Student: The target is the B5 domain of the phenylalanine--tRNA ligase beta subunit from Leptospira interrogans serogroup Icterohaemorrhagiae serovar copenhageni.

Target sequence: HKEVRIHTDIHFINAKLGVTLSQGDITDILERLHFIVSWKGEHLEVLVPKFRHNYDVTIPEDLVEEIGRTKGYDTIQV

Starting nanobody, numbered sequentially: EVQLVESGGGTVQPGGSLRLSCEVSGTDVSKQRSGWDRQAPGKQRELVATINTYGDTLYADSVKGRFAISRDKDKNTVYLEMNNLKPEDTAVYYCDVYWRENRYGPVEISWGQGTQVTVSS

The predicted pose of the binder on its target:
């Protein structure tokens, strides 16, 4: 209960960013931000340590923003 | 099976120092995210410090500048150096490891039974 848990998938992330990141790319980016990344196939659960959620990372779109900021990508709206 | 054994707790006066150790078996600690939590009586468990797979550290504001997390790959051990201890640091301290068998598989968490730190005059 000490982490925020976010469920999403690699397709959602890549579609929102307009890119083709691998599982390795996503894992490396998020782990450097101190997130914990758990995969099941193309789906992932991301645990955000409690003191990190003070940065308003609570939903899949927030993860997309963090990834985009790290790599300089812009978010793509539907 | 991943097992964690904490040691190094004790009673110390305010301003004192302690070094906690967490010996890890069953996984390579240098390849996993590790952390330290604490729980004071009647309070919720709080995350104190983390070290990611790259060696980057992050701390709770209440301990920043006083505590340091590190690990020793050769001894497969995670450390928490605690300096300038205050009565509010009194708690049971738990180490934790998030580990996986496969790089792109499910993550499990393990933690030990904890070690008591008491800061009182």

Tutor: All structures and binding effects here are computed predictions, not measurements.

Student: Would p.Tyr54Phe with p.Ile109His bind more weakly than the starting design, or more strongly?

Tutor: More strongly, the predictions say. In CDR2, Tyr54 hydrogen-bonds to Asp28 on a target helix and rests against Glu31 and Arg32. Phenylalanine gives up that bond but lies against all three, so the ring may matter more than the hydroxyl. Position 109 in CDR3 makes no lasting contact either way, though its contribution can't be separated. This pair becomes the incumbent, the design to beat.

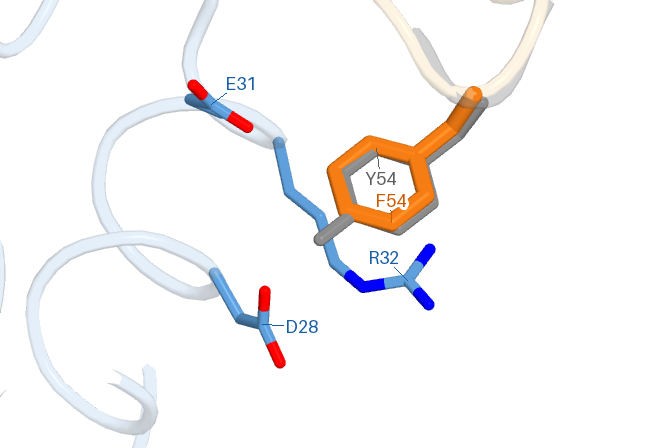
The p.Tyr54Phe change beside target Asp28, Glu31 and Arg32, with the old side chain gray, the new one orange and target residues blue. These views use one predicted model apiece and draw its polar contacts as dashes; some don't hold up in repeat predictions, and the text doesn't count them.

Student: Does a candidate with p.Asp56Gln and p.Arg103Ser bind more tightly than the incumbent?

Tutor: No, it is predicted to bind far less tightly. Arg103 in CDR3 touches target Thr27 and forms salt bridges with Asp28 and Glu31, all of which serine loses. Position 56 in CDR2 only grazes the target before and after. Elsewhere, binder Asp61 loses its salt bridge to target Arg52, and binder Tyr104 leaves Gln23. Removing a positive charge from that acidic patch plausibly contributes.

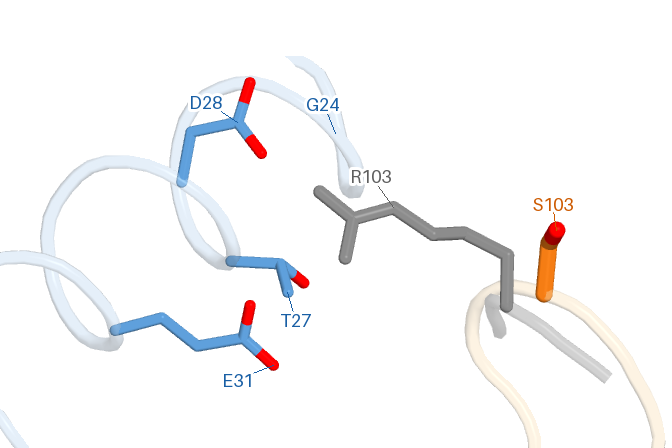
The p.Arg103Ser change near target Thr27, Asp28 and Glu31.

Student: Do p.Phe54Tyr and p.Arg103Tyr undermine what the incumbent does well?

Tutor: Yes, predicted binding falls. Both tyrosines hydrogen-bond to target Asp28, and Tyr103 still touches Thr27, but a neutral ring cannot replace arginine's salt bridges. The binder also loses the hydrogen bond from Thr53 to target Glu31, and its contacts with target Arg52 and His53.

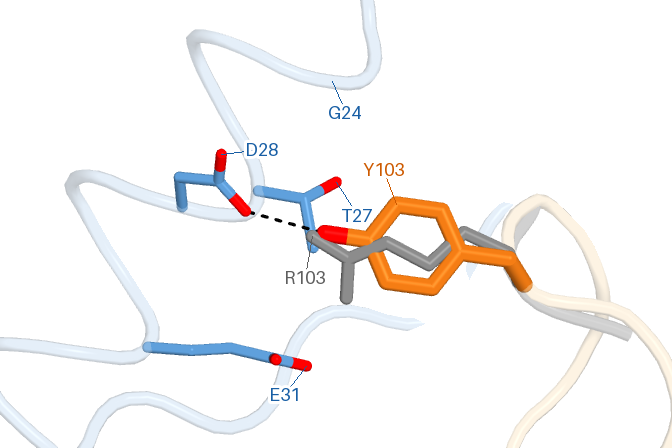
The p.Arg103Tyr change near target Thr27, Asp28 and Glu31.

Student: If p.Phe54Asn and p.Tyr98His were the only differences, would binding stay the same?

Tutor: No, it is expected to drop sharply. Asn54 has no stable hold on the helix that phenylalanine covers. Tyr98 in CDR3 hydrogen-bonds to target Glu3 and sits against Ile36 and Leu47 on the strands, whereas the shorter histidine reaches only Ile36. Either loss could be responsible.

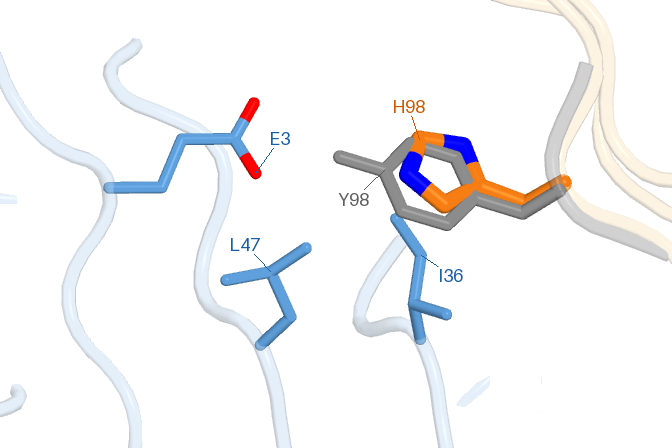
The p.Tyr98His change near target Glu3, Ile36 and Leu47.

Student: Do p.Arg103Lys and p.Tyr104Asn improve binding?

Tutor: No, they are predicted to be roughly neutral. Lys103 keeps target Thr27 and the Asp28 salt bridge, but not the Glu31 bridge. Tyr104 spans target Gln23, Gly24 and Trp39, while asparagine retains only Gln23. Binder Tyr98 also loses its bond to Glu3. Keeping the positive charge may help, but the contacts don't explain why these losses cost so little. The incumbent stays.

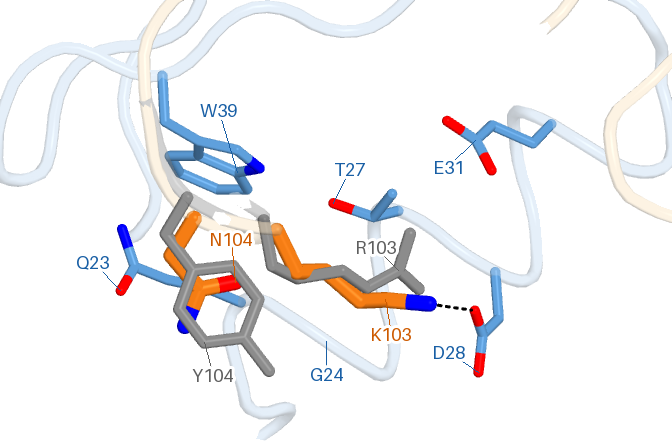
The p.Arg103Lys and p.Tyr104Asn changes near target Gln23, Asp28, Glu31 and Trp39.

Student: Would p.Leu58His with p.Arg100Asn weaken binding or strengthen it?

Tutor: Most likely weaken it greatly, and no reliable binding arrangement emerges. In the incumbent, Leu58 in CDR2 nestles against the target loop residues His34, Phe51 and His53. Arg100 in CDR3 forms a salt bridge with target Glu31 and hydrogen-bonds to the Val37 backbone. Asparagine lacks that charge and reach, but both sites change together, so the cause is uncertain.

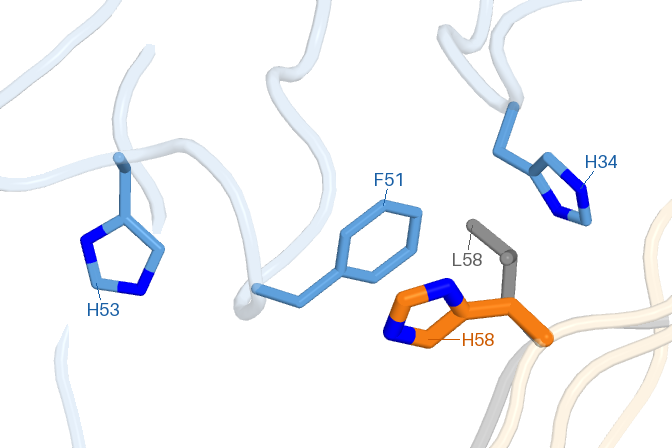
The p.Leu58His change near target His34, Phe51 and His53.

Student: Does the candidate with p.Phe54Val and p.Tyr104Ser hold the target more tightly?

Tutor: No, less tightly in the model. Val54 touches only Arg32 on the target helix, and Ser104 just brushes target Gln23 and Trp39. Both replace a broad ring with a small side chain. Since Asn104 is tolerated alongside Lys103, I would not assume that position 104 explains the decline.

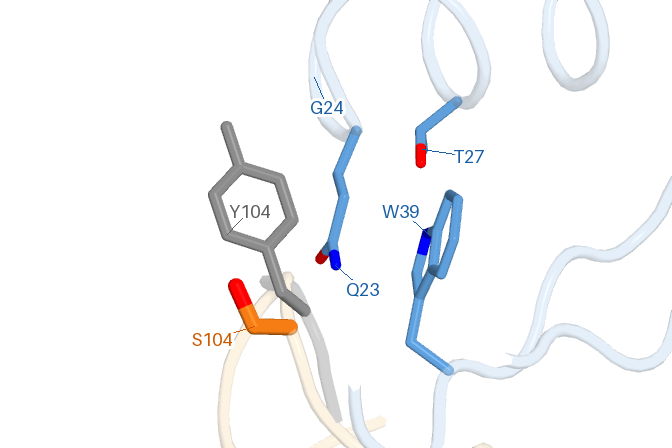
The p.Tyr104Ser change near target Gln23, Gly24 and Trp39.

Student: Do p.Phe54Arg and p.Leu58Val undercut the incumbent?

Tutor: Yes, severely, by prediction. Arg54 touches target Arg32, bringing like charges together, which probably hurts. The shorter Val58 keeps target His34 and Phe51 but misses His53. The binder's Asp61 also loses its bridge to Arg52, and its Tyr98 loses the bond to Glu3.

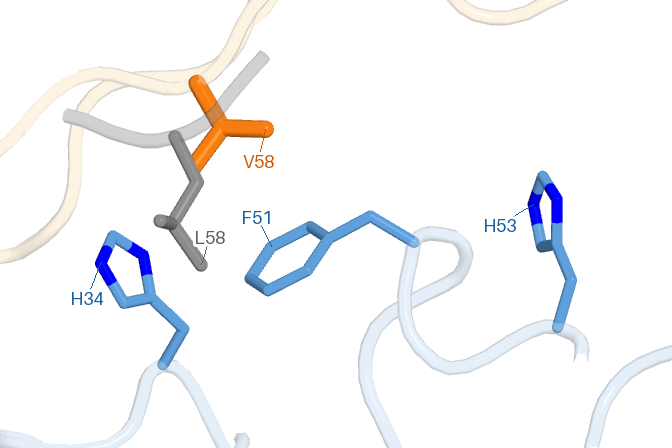
The p.Leu58Val change near target His34, Phe51 and His53.

Student: With only p.Asp56Glu and p.Leu58Asp, would binding be unchanged?

Tutor: No, it is predicted to increase. Asp56 merely skims target His34, but glutamate, one carbon longer, forms a salt bridge with Arg32, and its backbone hydrogen-bonds to His34. Asp58 stays against target His34 and Phe51 and hydrogen-bonds to His53. Acids seem to suit this arginine- and histidine-bearing patch.

Elsewhere, binder Arg33 gains a bond to the His34 backbone and binder Ala60 meets Phe51, while the Asp61 bridge to target Arg52 and the Arg100 bond to target Val37 disappear. Both changes enter the incumbent.

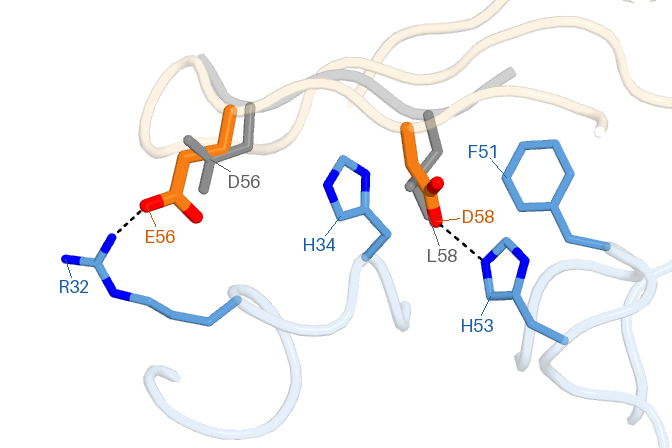
The p.Leu58Asp and p.Asp56Glu changes near target Arg32, His34, Phe51 and His53.

Student: Is binding improved by p.Arg100Pro with p.Pro106Thr?

Tutor: No, the prediction is far worse, with no dependable placement on the target. Proline cannot supply Arg100's salt bridge to target Glu31, and it restricts the backbone. Pro106 only lightly touches target Ser38 and Trp39, but replacing it could also reshape CDR3.

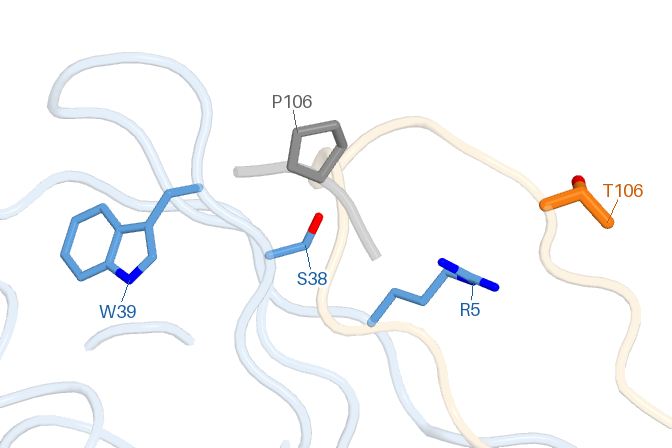
The p.Pro106Thr change, laid onto the incumbent's pose, near target Ser38 and Trp39.

Student: Would p.Glu56Asp with p.Pro106Ser make binding weaker or stronger?

Tutor: Weaker, most likely. Asp56 loses the salt bridge to target Arg32 and the hydrogen bond to His34. Ser106 gains a backbone-to-backbone bond with target Trp39, and binder Arg100 regains its Val37 bond, yet these apparently don't compensate. Position 56 seems to need reach as well as charge.

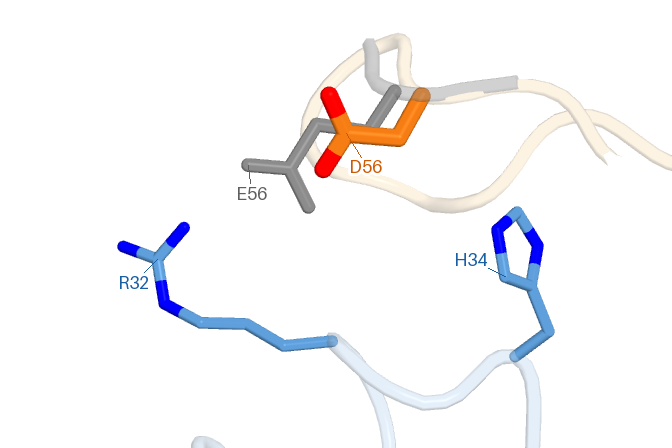
The p.Glu56Asp change near target Arg32 and His34.

Student: Do p.Glu56Asp and p.Asp58Lys give a tighter grip?

Tutor: No, the predicted grip is much looser, and the model finds no convincing complex. Position 56 is again shortened, and a long positive side chain replaces the acid that bonds to target His53. Since Asp56 still allows a complex in other candidates, Lys58 is the likelier disruption.

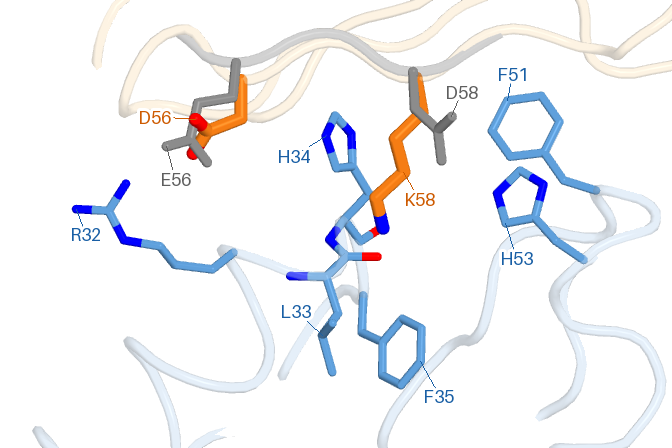
The p.Asp58Lys and p.Glu56Asp changes, laid onto the incumbent's pose, near target Arg32, His34, Phe51 and His53.

Student: Do p.Phe54Tyr and p.Tyr98Asp erode the incumbent's hold?

Tutor: Yes, the modelled loss is large. Tyr54 bonds to target Asp28 and touches Arg32, but leaves Glu31. Asp98 retains only target Ile36, losing Leu47 and Glu3, whose negative charge may repel it. Binder Arg33, Thr50 and Asn52 lose hydrogen bonds around target Arg32 and His34, although Thr50 now leans on His34 and Arg100 recovers its Val37 bond. Tyr54 is workable in the starting design, so I suspect Asp98 more.

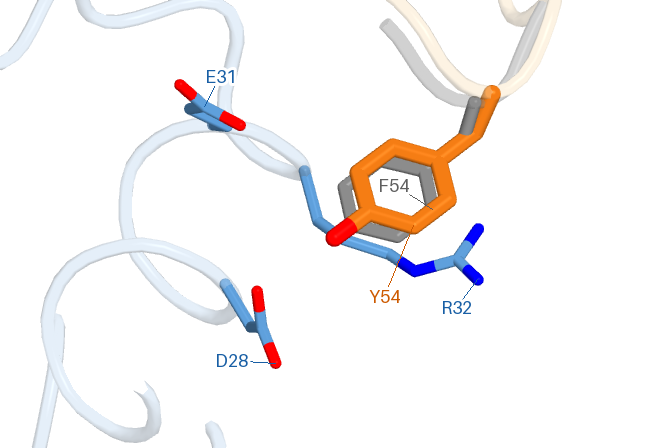
The p.Phe54Tyr change near target Asp28, Glu31 and Arg32.

Student: If only p.Asp58Arg and p.Tyr59Leu differed, would binding hold steady?

Tutor: No, it is expected to fall steeply, with no trustworthy docked structure. Tyr59 in CDR2 has only glancing contact with target Phe51 and His53, while Asp58 is closely engaged there. As with lysine, a long positive side chain may fit poorly beside loops carrying target Lys50 and Arg52, though Leu59 could contribute.

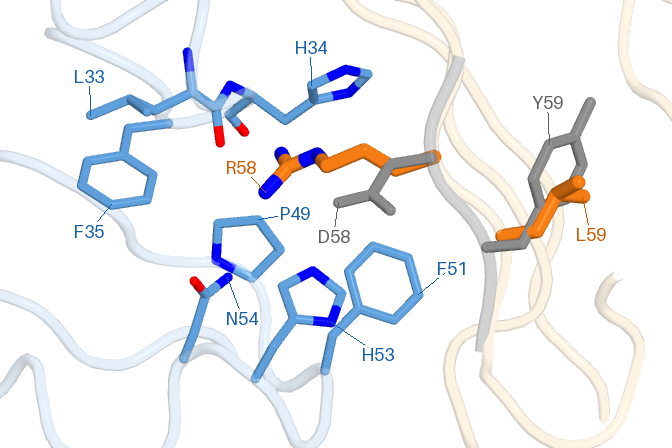
The p.Asp58Arg and p.Tyr59Leu changes, laid onto the incumbent's pose, near target His34, Phe51 and His53.

Student: Do p.Phe54Leu and p.Asp58Ser help binding?

Tutor: No, they worsen it in the predictions. Leu54, like valine, touches only target Arg32, so being hydrophobic seems insufficient. Ser58 keeps target His34 and Phe51 but loses the His53 hydrogen bond. Binder Asn52 also loses its bond to the Arg32 backbone.

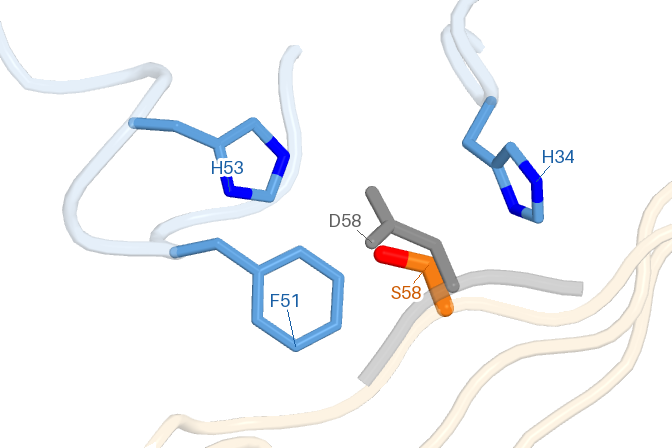
The p.Asp58Ser change near target His34, Phe51 and His53.

Student: Would p.Gln32Ser with p.Thr53Arg bind more weakly or more strongly?

Tutor: More strongly, by prediction. Thr53 in CDR2 hydrogen-bonds to target Glu31, whereas arginine forms salt bridges with both Asp28 and Glu31. Binder position 32 in CDR1 has no persistent contact either way. Its neighbor Arg33, however, gains a salt bridge to target Glu3 and contact with His34, and binder Arg100 regains its Val37 bond. Arg53 is the more obvious explanation, but Ser32 may help indirectly. Both are kept.

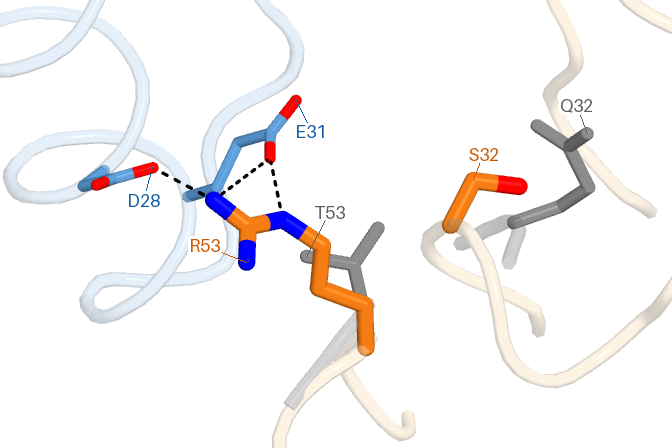
The p.Thr53Arg and p.Gln32Ser changes, with target Asp28 and Glu31.

Student: Which design comes out best overall?

Tutor: That last candidate, which is predicted to bind far better than the start, with a confidently modelled interface. It carries p.Gln32Ser, p.Thr53Arg, p.Tyr54Phe, p.Asp56Glu, p.Leu58Asp and p.Ile109His.

Final sequence: EVQLVESGGGTVQPGGSLRLSCEVSGTDVSKSRSGWDRQAPGKQRELVATINRFGETDYADSVKGRFAISRDKDKNTVYLEMNNLKPEDTAVYYCDVYWRENRYGPVEHSWGQGTQVTVSS

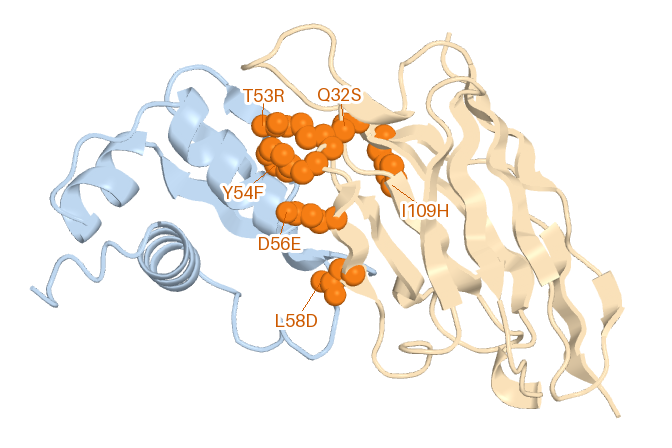
The whole final complex, with the target pale blue, the binder pale orange and side chains that differ from the start as orange spheres.

Student: What does this target want from a binder?

Tutor: The predictions favor matching charges along the helix. Binder Arg53 and Arg100 meet the acidic patch of target Asp28 and Glu31, the long acid Glu56 reaches target Arg32, and the ring of Phe54 covers Glu31 and Arg32. A positive residue at binder position 103 is favored earlier on, though it is not among the final design's main contacts.

At the target loops, they favor Asp58, a short acid that bonds to His53 while resting on His34 and Phe51. On the strands, binder Tyr98 covers Ile36 and Leu47 and joins binder Arg33 in engaging Glu3. Never varied, but also part of the interface, are binder Gly105 and Val107, whose backbones bond to target Trp39 and Ser38, and binder Asp37 and Asp96, which pair with target Lys2.

The predictions disfavor positive side chains at binder positions 54 and 58, losing the ring at 54, shortening Glu56, and replacing Tyr98 or Arg100. Because every candidate carries paired changes, each of these preferences remains an inference.